# Side-chain replacements in a minibinder against a Cyanophyceae hydrolase

A site built from helices, loops and an exposed strand poses a mixed chemical problem: a binder must cover nonpolar surface while compensating the polar groups it takes out of water. Here the site belonged to L-2-amino-thiazoline-4-carboxylic acid hydrolase from Cyanophyceae, and the binder had 92 residues. All structures and binding effects were computed, and none was measured.

Target sequence: MTPITMERFNAASESLGWAYRSLAQQVIHGFFAKHKDFYIEAALKDAAARGMPEEDYYKVLRDGSEDDLARYVAGRPGFGPAPLDPVEPVPTGPEFRQKYNTISLSSYNYCLLKVCRIVDTGPLTQVVSRIVRYHFEDSGYWEKNYLPQIAADKACRFRV

Starting binder: GKLKPLKITVTPADPYYEPDEIGVQIEKTDDKYIVKLIIKGKQYTIEFDADADWDDIKKWVKENYGVNLENAFVEELLPGEDPNELYHAQIF

Here is the predicted structure of the unmutated complex.
């Protein structure tokens, strides 16, 4: 995560009182709720280009090896303009955060995250970092939803 | 309020949560909202009618469990999706 994304992520986690894992799950859920039509259509296009039923395509994404996934990335069709910015180097998280770097996802979000990896071409950790950055830096969500709540909480602190 | 949950179930929390962590996950089916809260190593699964007002659910959960659901996203489950089947992703 970038320093700005990390700072905002931490502030949002503190304001909501949620664990990092739950906030990351919620950010991923929100991203796919907003952009699902693009990623569902990308999955359909990719499956069709491979001559696969959609059900078999998602099964490979869920259960396939790293080698299977690399072949899928290499053979992918064009998808048009994706919601995430083009690939750029994304800093790895602090070493001390490794024990909190795993989340649980539903089958739906897990499959769409794998489609996002194919569309946006990167390791899963980089794709997730771009989604989190998009949420906190690029979408306007920080300014609209977190910042007003944090300001309101500060205004009420002297009641305690 | 007038809002009442259909069902509340308590189970052990997902072992990836530390005892002091609070977890939040919200799912919706055609029939119900499913609110999953992880608090002090326990998972509270709270079901509401699908026709319930989401703002009322957020208020009820805040009043009864002290958990803030502002900015929570509701995941709509796909047909045939098993709500108990979870996949672990490394986000580092």
């Amino acid at each position: 995560m970038t320093p700005i994304t990390m700072e905002r992520f931490n502030a949002a986690s503190e304001s909501l009182g949620w664990a990092y894992r739950s906030l990351a799950q919620q950010v991923i859920h929100g991203f796919f709720a907003k952009h699902k039509d693009f990623y569902i259509e990308a999955a359909l296009k990719d499956a069709a280009a491979r001559g696969m039923p959609e059900e078999d395509y998602y099964k490979v994404l869920r259960d396939g090896s790293e080698d299977d996934l690399a072949r899928y990335v290499a053979g992918r069709p064009g998808f048009g303009p994706a919601p995430l910015d083009p690939v750029e180097p994304v800093p790895t998280g602090p070493e001390f955060r490794q024990k909190y770097n795993t989340i649980s996802l539903s089958s739906y979000n897990y499959c769409l995250l794998k489609v996002c990896r194919i569309v946006d071409t990167g390791p899963l950790t980089q794709v997730v970092s771009r989604i989190v950055r998009y949420h906190f830096e690029d979408s306007g969500y920080w300014e609209k939803n977190y910042l007003p709540q944090i300001a309101a909480d500060k205004a009420c602190r002297f009641r305690v | 309020g007038k809002l009442k949950p259909l069902k509340i179930t308590v189970t052990p929390a997902d072992p990836y949560y530390e005892p002091d962590e609070i977890g939040v996950q919200i799912e919706k089916t055609d029939d119900k909202y499913i609110v999953k809260l992880i608090i002090k190593g326990k998972q509270y699964t709270i079901e509401f009618d699908a026709d319930a007002d989401w703002d009322d659910i957020k208020k009820w959960v805040k009043e009864n469990y002290g958990v803030n659901l502002e900015n929570a996203f509701v995941e709509e489950l796909l047909p045939g999706e098993d709500p108990n089947e979870l996949y672990h992703a490394q986000i580092f």

Each round made replacements in the parent sequence, the best binder up to that point.

## Round 1: Leu78Phe and Ile91Trp

Two aliphatic loop residues became aromatic; their original contacts were unknown because the starting binder could not be placed reliably. The variant scored far above the start and became the parent sequence. Phe78 lay against target Tyr108. Trp91 nestled among target Met1, Phe9, Tyr20, Ala24, Phe96, Ile103 and Val128, and paired backbones with Asn101. Greater nonpolar burial probably helped, although this round did not separate the replacements.

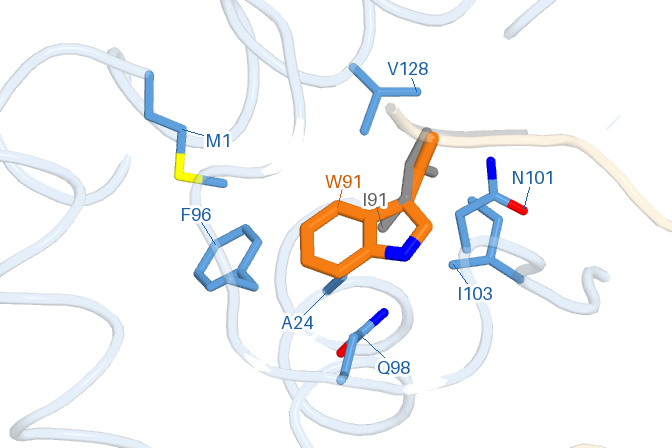
Ile91Trp near target Met1, Ala24, Phe96, Ile103 and Val128, with the old side chain gray, the new one orange and target residues blue. Throughout, dashed lines are the polar contacts of just the one model drawn; the text follows the consensus of the predictions, so the two can differ.

## Round 2: Trp91Val

Valine replaced the tryptophan in that largely hydrophobic pocket. The change was predicted to destabilize the complex and was discarded. Val91 kept the backbone bond to target Asn101 but packed only against Ile103 and Val128, suggesting an underfilled pocket.

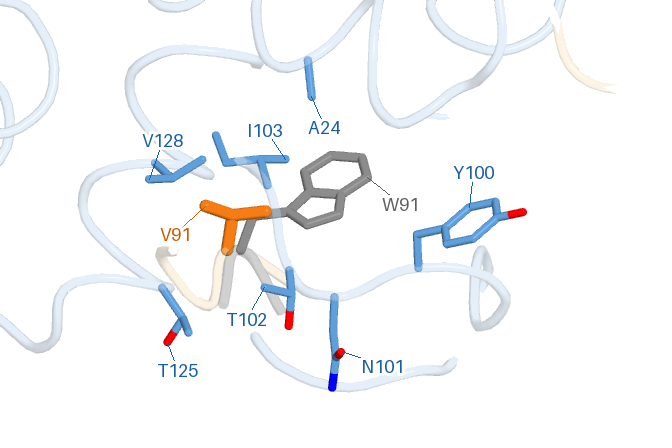
Trp91Val beside target Asn101, Ile103 and Val128.

## Round 3: Gln90Glu and Trp91Ile

Gln90, in binder strand 5 against target Asn101, became glutamate, while pocket residue Trp91 reverted to isoleucine. The pair was inferior by the score and was dropped. Glu90 only grazed the target, and Ile91 reached just target Asn101, Ile103 and Val128. Lost ring packing was again plausible, though the new charge may have contributed.

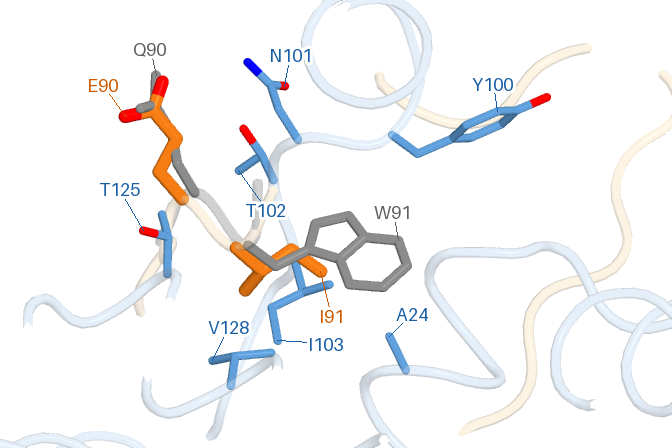
Gln90Glu and Trp91Ile near target Asn101, Thr102, Ile103 and Val128.

## Round 4: Ala72Asn and Gln90Ser

Loop residue Ala72, touching target Trp18, became asparagine, and Gln90, touching target Asn101, became serine. This variant scored below the parent sequence, which was retained. Ser90 hydrogen-bonded to the target Asn101 backbone, but Asn72 found no lasting partner. Losing the nonpolar contact may have mattered, although neither replacement was tested alone.

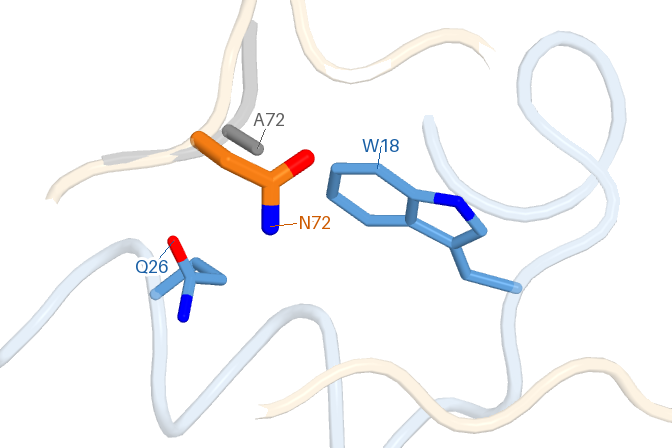
Ala72Asn with target Trp18 and Gln26.

## Round 5: Ala72Met

The same alanine on target Trp18 was lengthened to methionine. The result was inferior by the score and was set aside. Met72 touched target Trp18 and Gln26, so lost contacts offered no explanation; the loop may simply have suited a small residue.

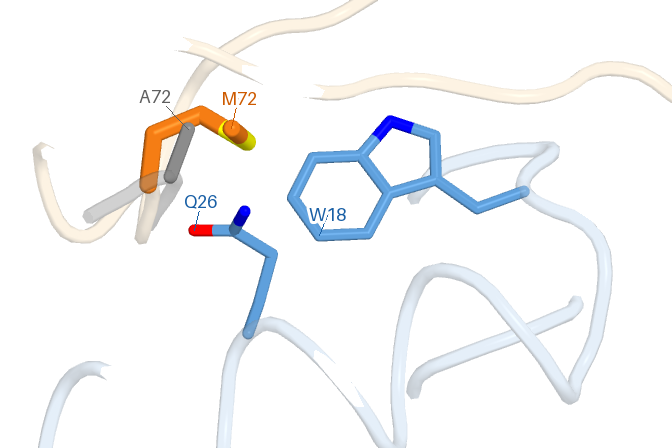
Ala72Met beside target Trp18 and Gln26.

## Round 6: Tyr87Val

Valine replaced Tyr87 of strand 5, which rested against target Arg62, Ser107 and Tyr110 and paired backbones with Leu105. The variant scored far below the parent sequence and was rejected. It no longer had a reliable binding position, suggesting that the broad tyrosine side chain helped seat the strand.

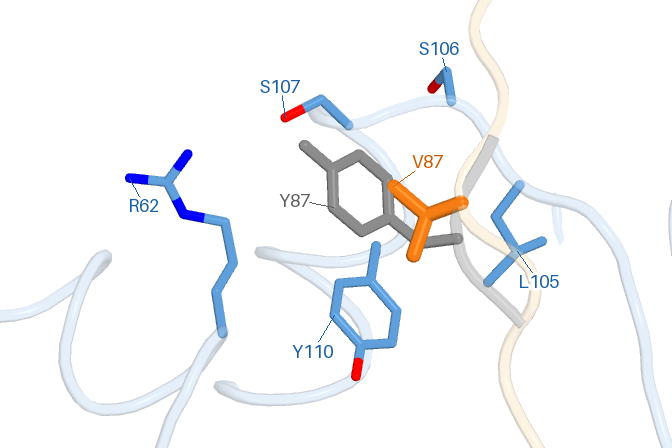
Tyr87Val among target Arg62, Leu105, Ser107 and Tyr110.

## Round 7: Glu18Asp and Val67Ile

Two conservative loop replacements altered Glu18, against target Lys99, and Val67, which brushed target Trp18. The score was essentially unchanged, and neither was kept. Asp18 formed a salt bridge with target Lys99, while Ile67 remained peripheral. The ion pair may have barely repaid the cost of shedding water.

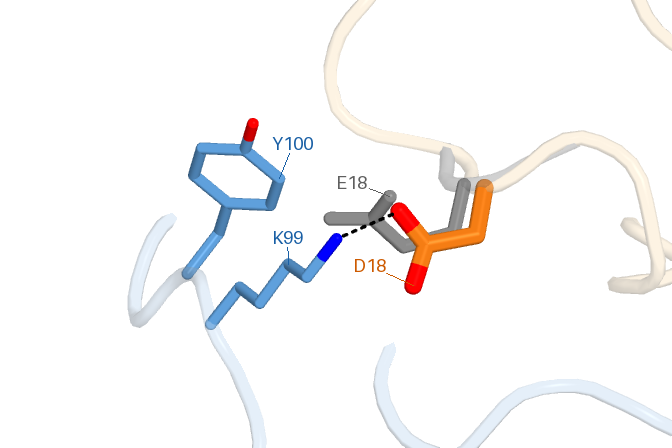
Glu18Asp near target Lys99 and Tyr100.

## Round 8: Leu86Phe

Loop residue Leu86, lying against target Ser104, became phenylalanine. Predicted to destabilize the complex, this replacement was dropped. Phe86 still touched only that serine, so the ring probably added bulk without finding a hydrophobic partner.

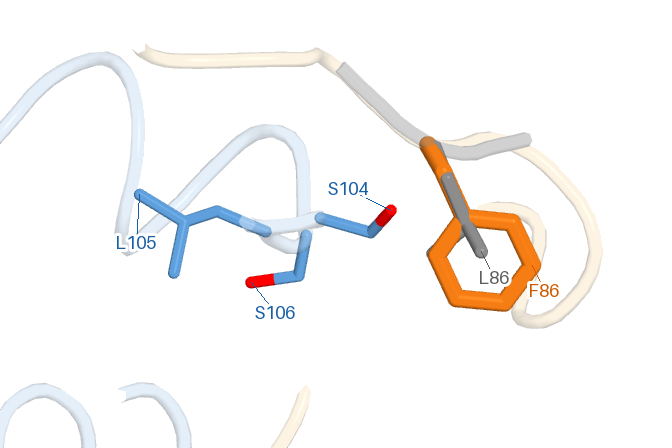
Leu86Phe alongside target Ser104, Leu105 and Ser106.

## Round 9: His88Thr

Threonine replaced His88 of strand 5, which touched target Thr102 and hydrogen-bonded to Ser104. The variant scored about level with the parent sequence and was not adopted. Thr88 kept the packing but lost the hydrogen bond, which therefore appeared dispensable.

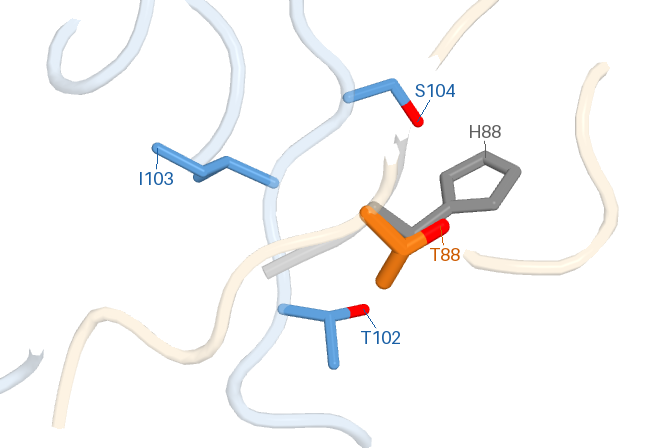
His88Thr with target Thr102, Ile103 and Ser104.

## Round 10: Gln25Arg

Binder Gln25, in strand 2 against target His29, became arginine. The replacement was predicted to stabilize the complex greatly and was carried forward. Arg25 hydrogen-bonded to the target Ser104 backbone. Binder Asn71 and Glu75 gained hydrogen bonds to target Tyr141 and Ser106, respectively, and binder Glu76 formed a salt bridge with target Lys36. Arginine's long reach may have helped settle this wider polar network.

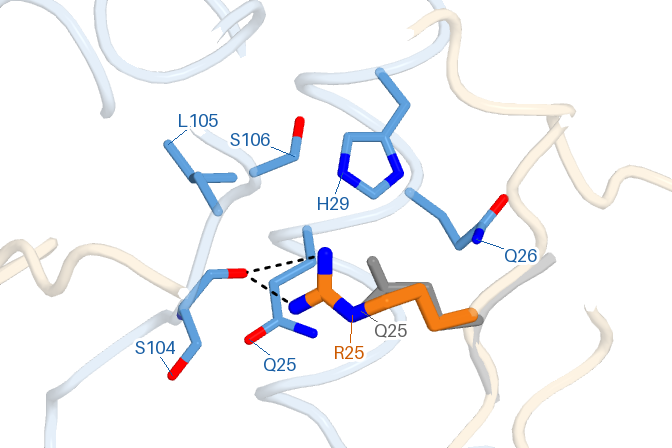
Binder Gln25Arg near target Gln26, His29 and Ser104.

## Round 11: His88Gln

His88, still contacting target Thr102 and Ser104, became glutamine. The score hardly moved, and histidine stayed. Gln88 hydrogen-bonded to target Arg21 and Ser104, apparently trading one adequate set of polar contacts for another.

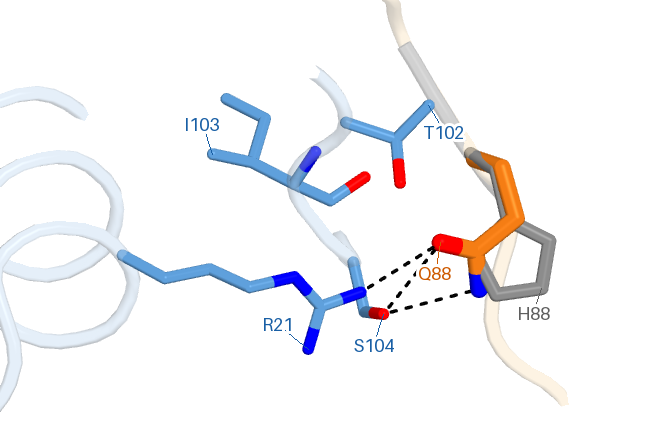
His88Gln with target Arg21, Thr102 and Ser104.

## Round 12: Glu27Phe

Phenylalanine replaced Glu27, a strand 2 residue without persistent target contact. The variant was superior by the score and became the parent sequence. Phe27 also stayed clear of the target. Binder Val24 and Glu76 gained packing against target Gln26 and Ala33, respectively, while several hydrogen bonds disappeared, including that of binder Arg25. The contacts did not explain the gain, which may have arisen within the binder's fold.

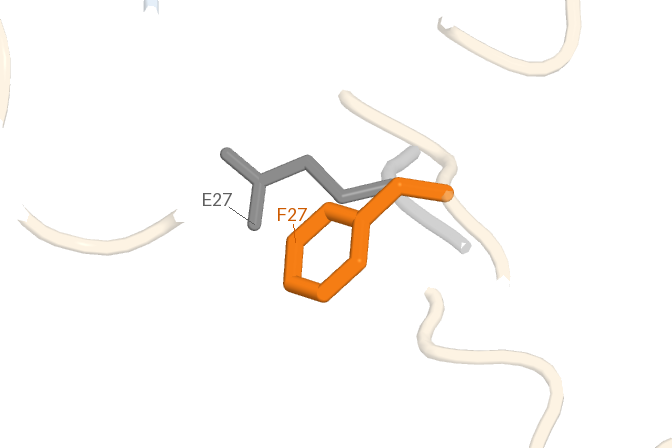
Glu27Phe, with no target residue near enough to draw.

## Round 13: Ala72Pro and Glu81Gln

Ala72, on target Trp18, became proline, and loop residue Glu81 became glutamine. The glutamate had hydrogen-bonded to target Ser106 and the backbone of Ser107 and Tyr108. The pair scored far below the parent sequence and was discarded. Both new residues made only glancing contact. Proline may have distorted its loop, and a neutral amide probably held the target backbone less well than a carboxylate, but their effects were not separated.

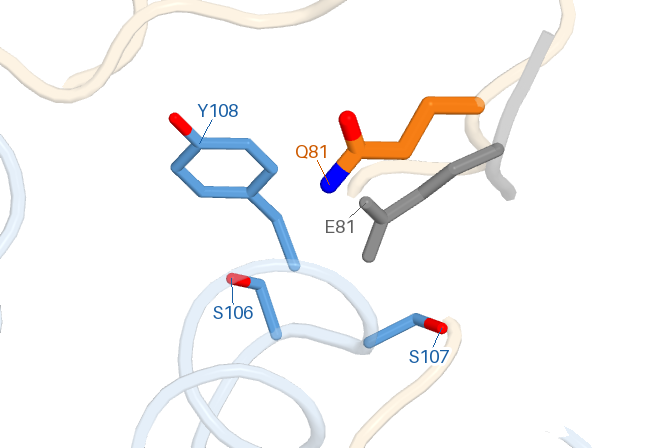
Glu81Gln beside target Ser106, Ser107 and Tyr108.

## Round 14: Tyr16Phe

Loop residue Tyr16, which touched target Arg21 and Tyr100, lost its hydroxyl. Predicted stability was about the same, so tyrosine remained. Phe16 preserved a backbone hydrogen bond to target Arg21 and the packing against Tyr100, implying that the hydroxyl added little.

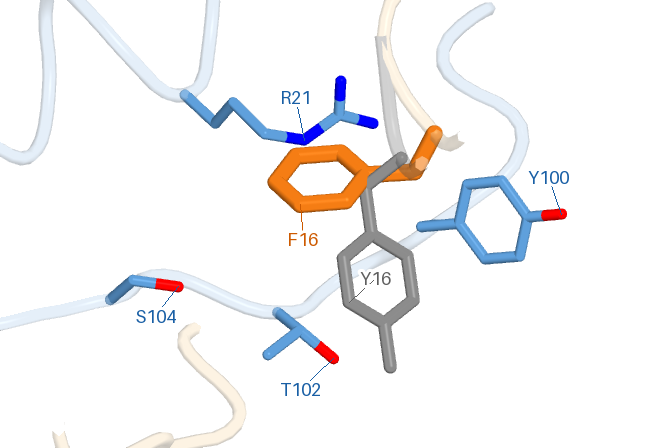
Tyr16Phe near target Arg21 and Tyr100.

## Round 15: Tyr16Arg and Phe78Leu

Arginine replaced Tyr16 beside target Arg21 and Tyr100, and leucine replaced Phe78 among target Tyr58, Ser107, Tyr108 and Cys111. The combination was far inferior by the score and was rejected. Arg16 hydrogen-bonded to target Ser104 but brought positive charge close to Arg21, while Leu78 reached only target Tyr108. Repulsion, reduced packing or both could have been responsible.

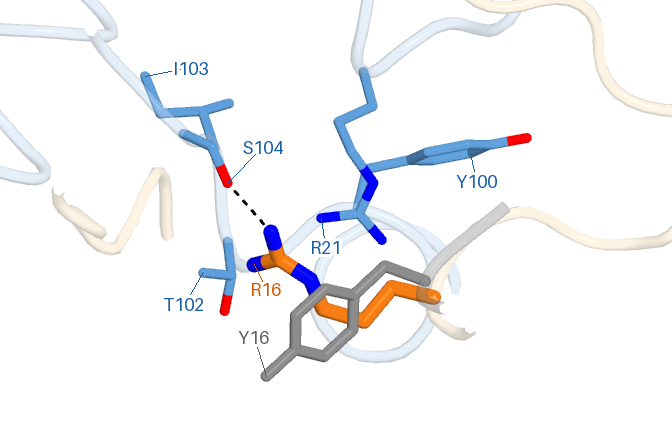
Tyr16Arg with target Arg21, Tyr100 and Ser104.

## Round 16: Glu81Leu

Leucine replaced the glutamate bonded to target Ser106, Ser107 and Tyr108. This was predicted to destabilize the complex severely, and glutamate was retained. Leu81, whose side chain could accept no hydrogen bonds, lost steady contact with the target. Together with round 13, this pointed to the carboxylate as an anchor.

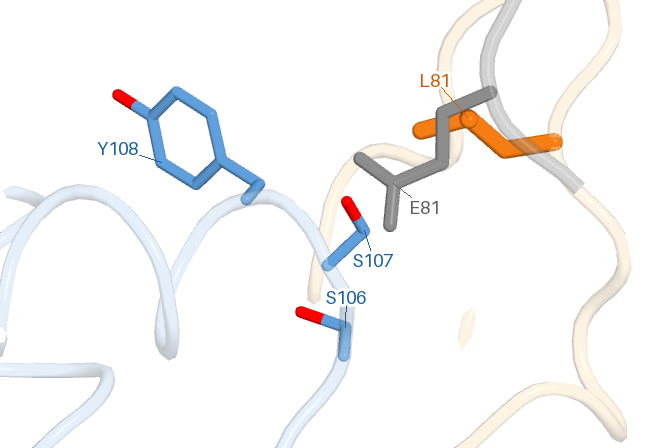
Glu81Leu near target Ser106, Ser107 and Tyr108.

## Round 17: Ala89Ile

Ala89 of strand 5, whose backbone paired with that of target Ile103, became isoleucine. The variant roughly tied with the parent sequence and was not kept. Ile89 preserved the pairing and added packing against target Ile103, Tyr110 and Leu124. Contacts lost elsewhere, including binder Tyr16 with target Tyr100, may have offset that gain.

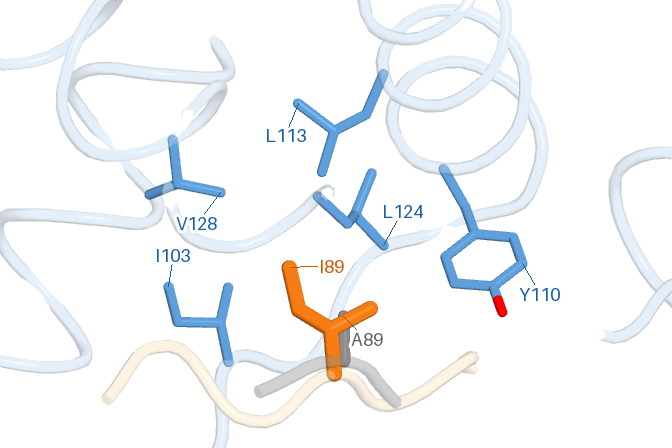
Ala89Ile among target Ile103, Tyr110 and Leu124.

## The resulting design and the target's preferences

The best design carried Gln25Arg, Glu27Phe, Leu78Phe and Ile91Trp. It scored far above the start, and its interface was predicted with confidence.

Final binder: GKLKPLKITVTPADPYYEPDEIGVRIFKTDDKYIVKLIIKGKQYTIEFDADADWDDIKKWVKENYGVNLENAFVEELFPGEDPNELYHAQWF

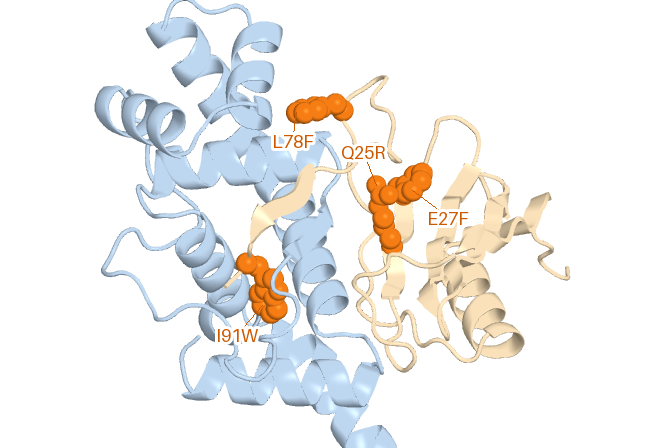
The final complex, with the target pale blue, the binder pale orange and side chains that differ from the start as orange spheres.

The predictions favored a binder whose residues 87, 89 and 91 paired backbones with target Leu105, Ile103 and Asn101, supported by large aromatic side chains: Trp91 in the hydrophobic pocket, Tyr87 against target Arg62 and Tyr110, and probably Phe78 beside target Tyr108. They also favored a carboxylate at binder position 81, facing the target backbone, arginine at 25 and, for unclear reasons, phenylalanine at 27. Binder position 88 tolerated other polar residues, 89 tolerated isoleucine, and 16 accepted phenylalanine as readily as tyrosine.

In the binder, the predictions disfavored shrinking residue 87 or 91, removing the carboxylate at 81, and enlarging Ala72 or Leu86. A positive charge beside target Arg21 also appeared best avoided, although it was tested only alongside another replacement.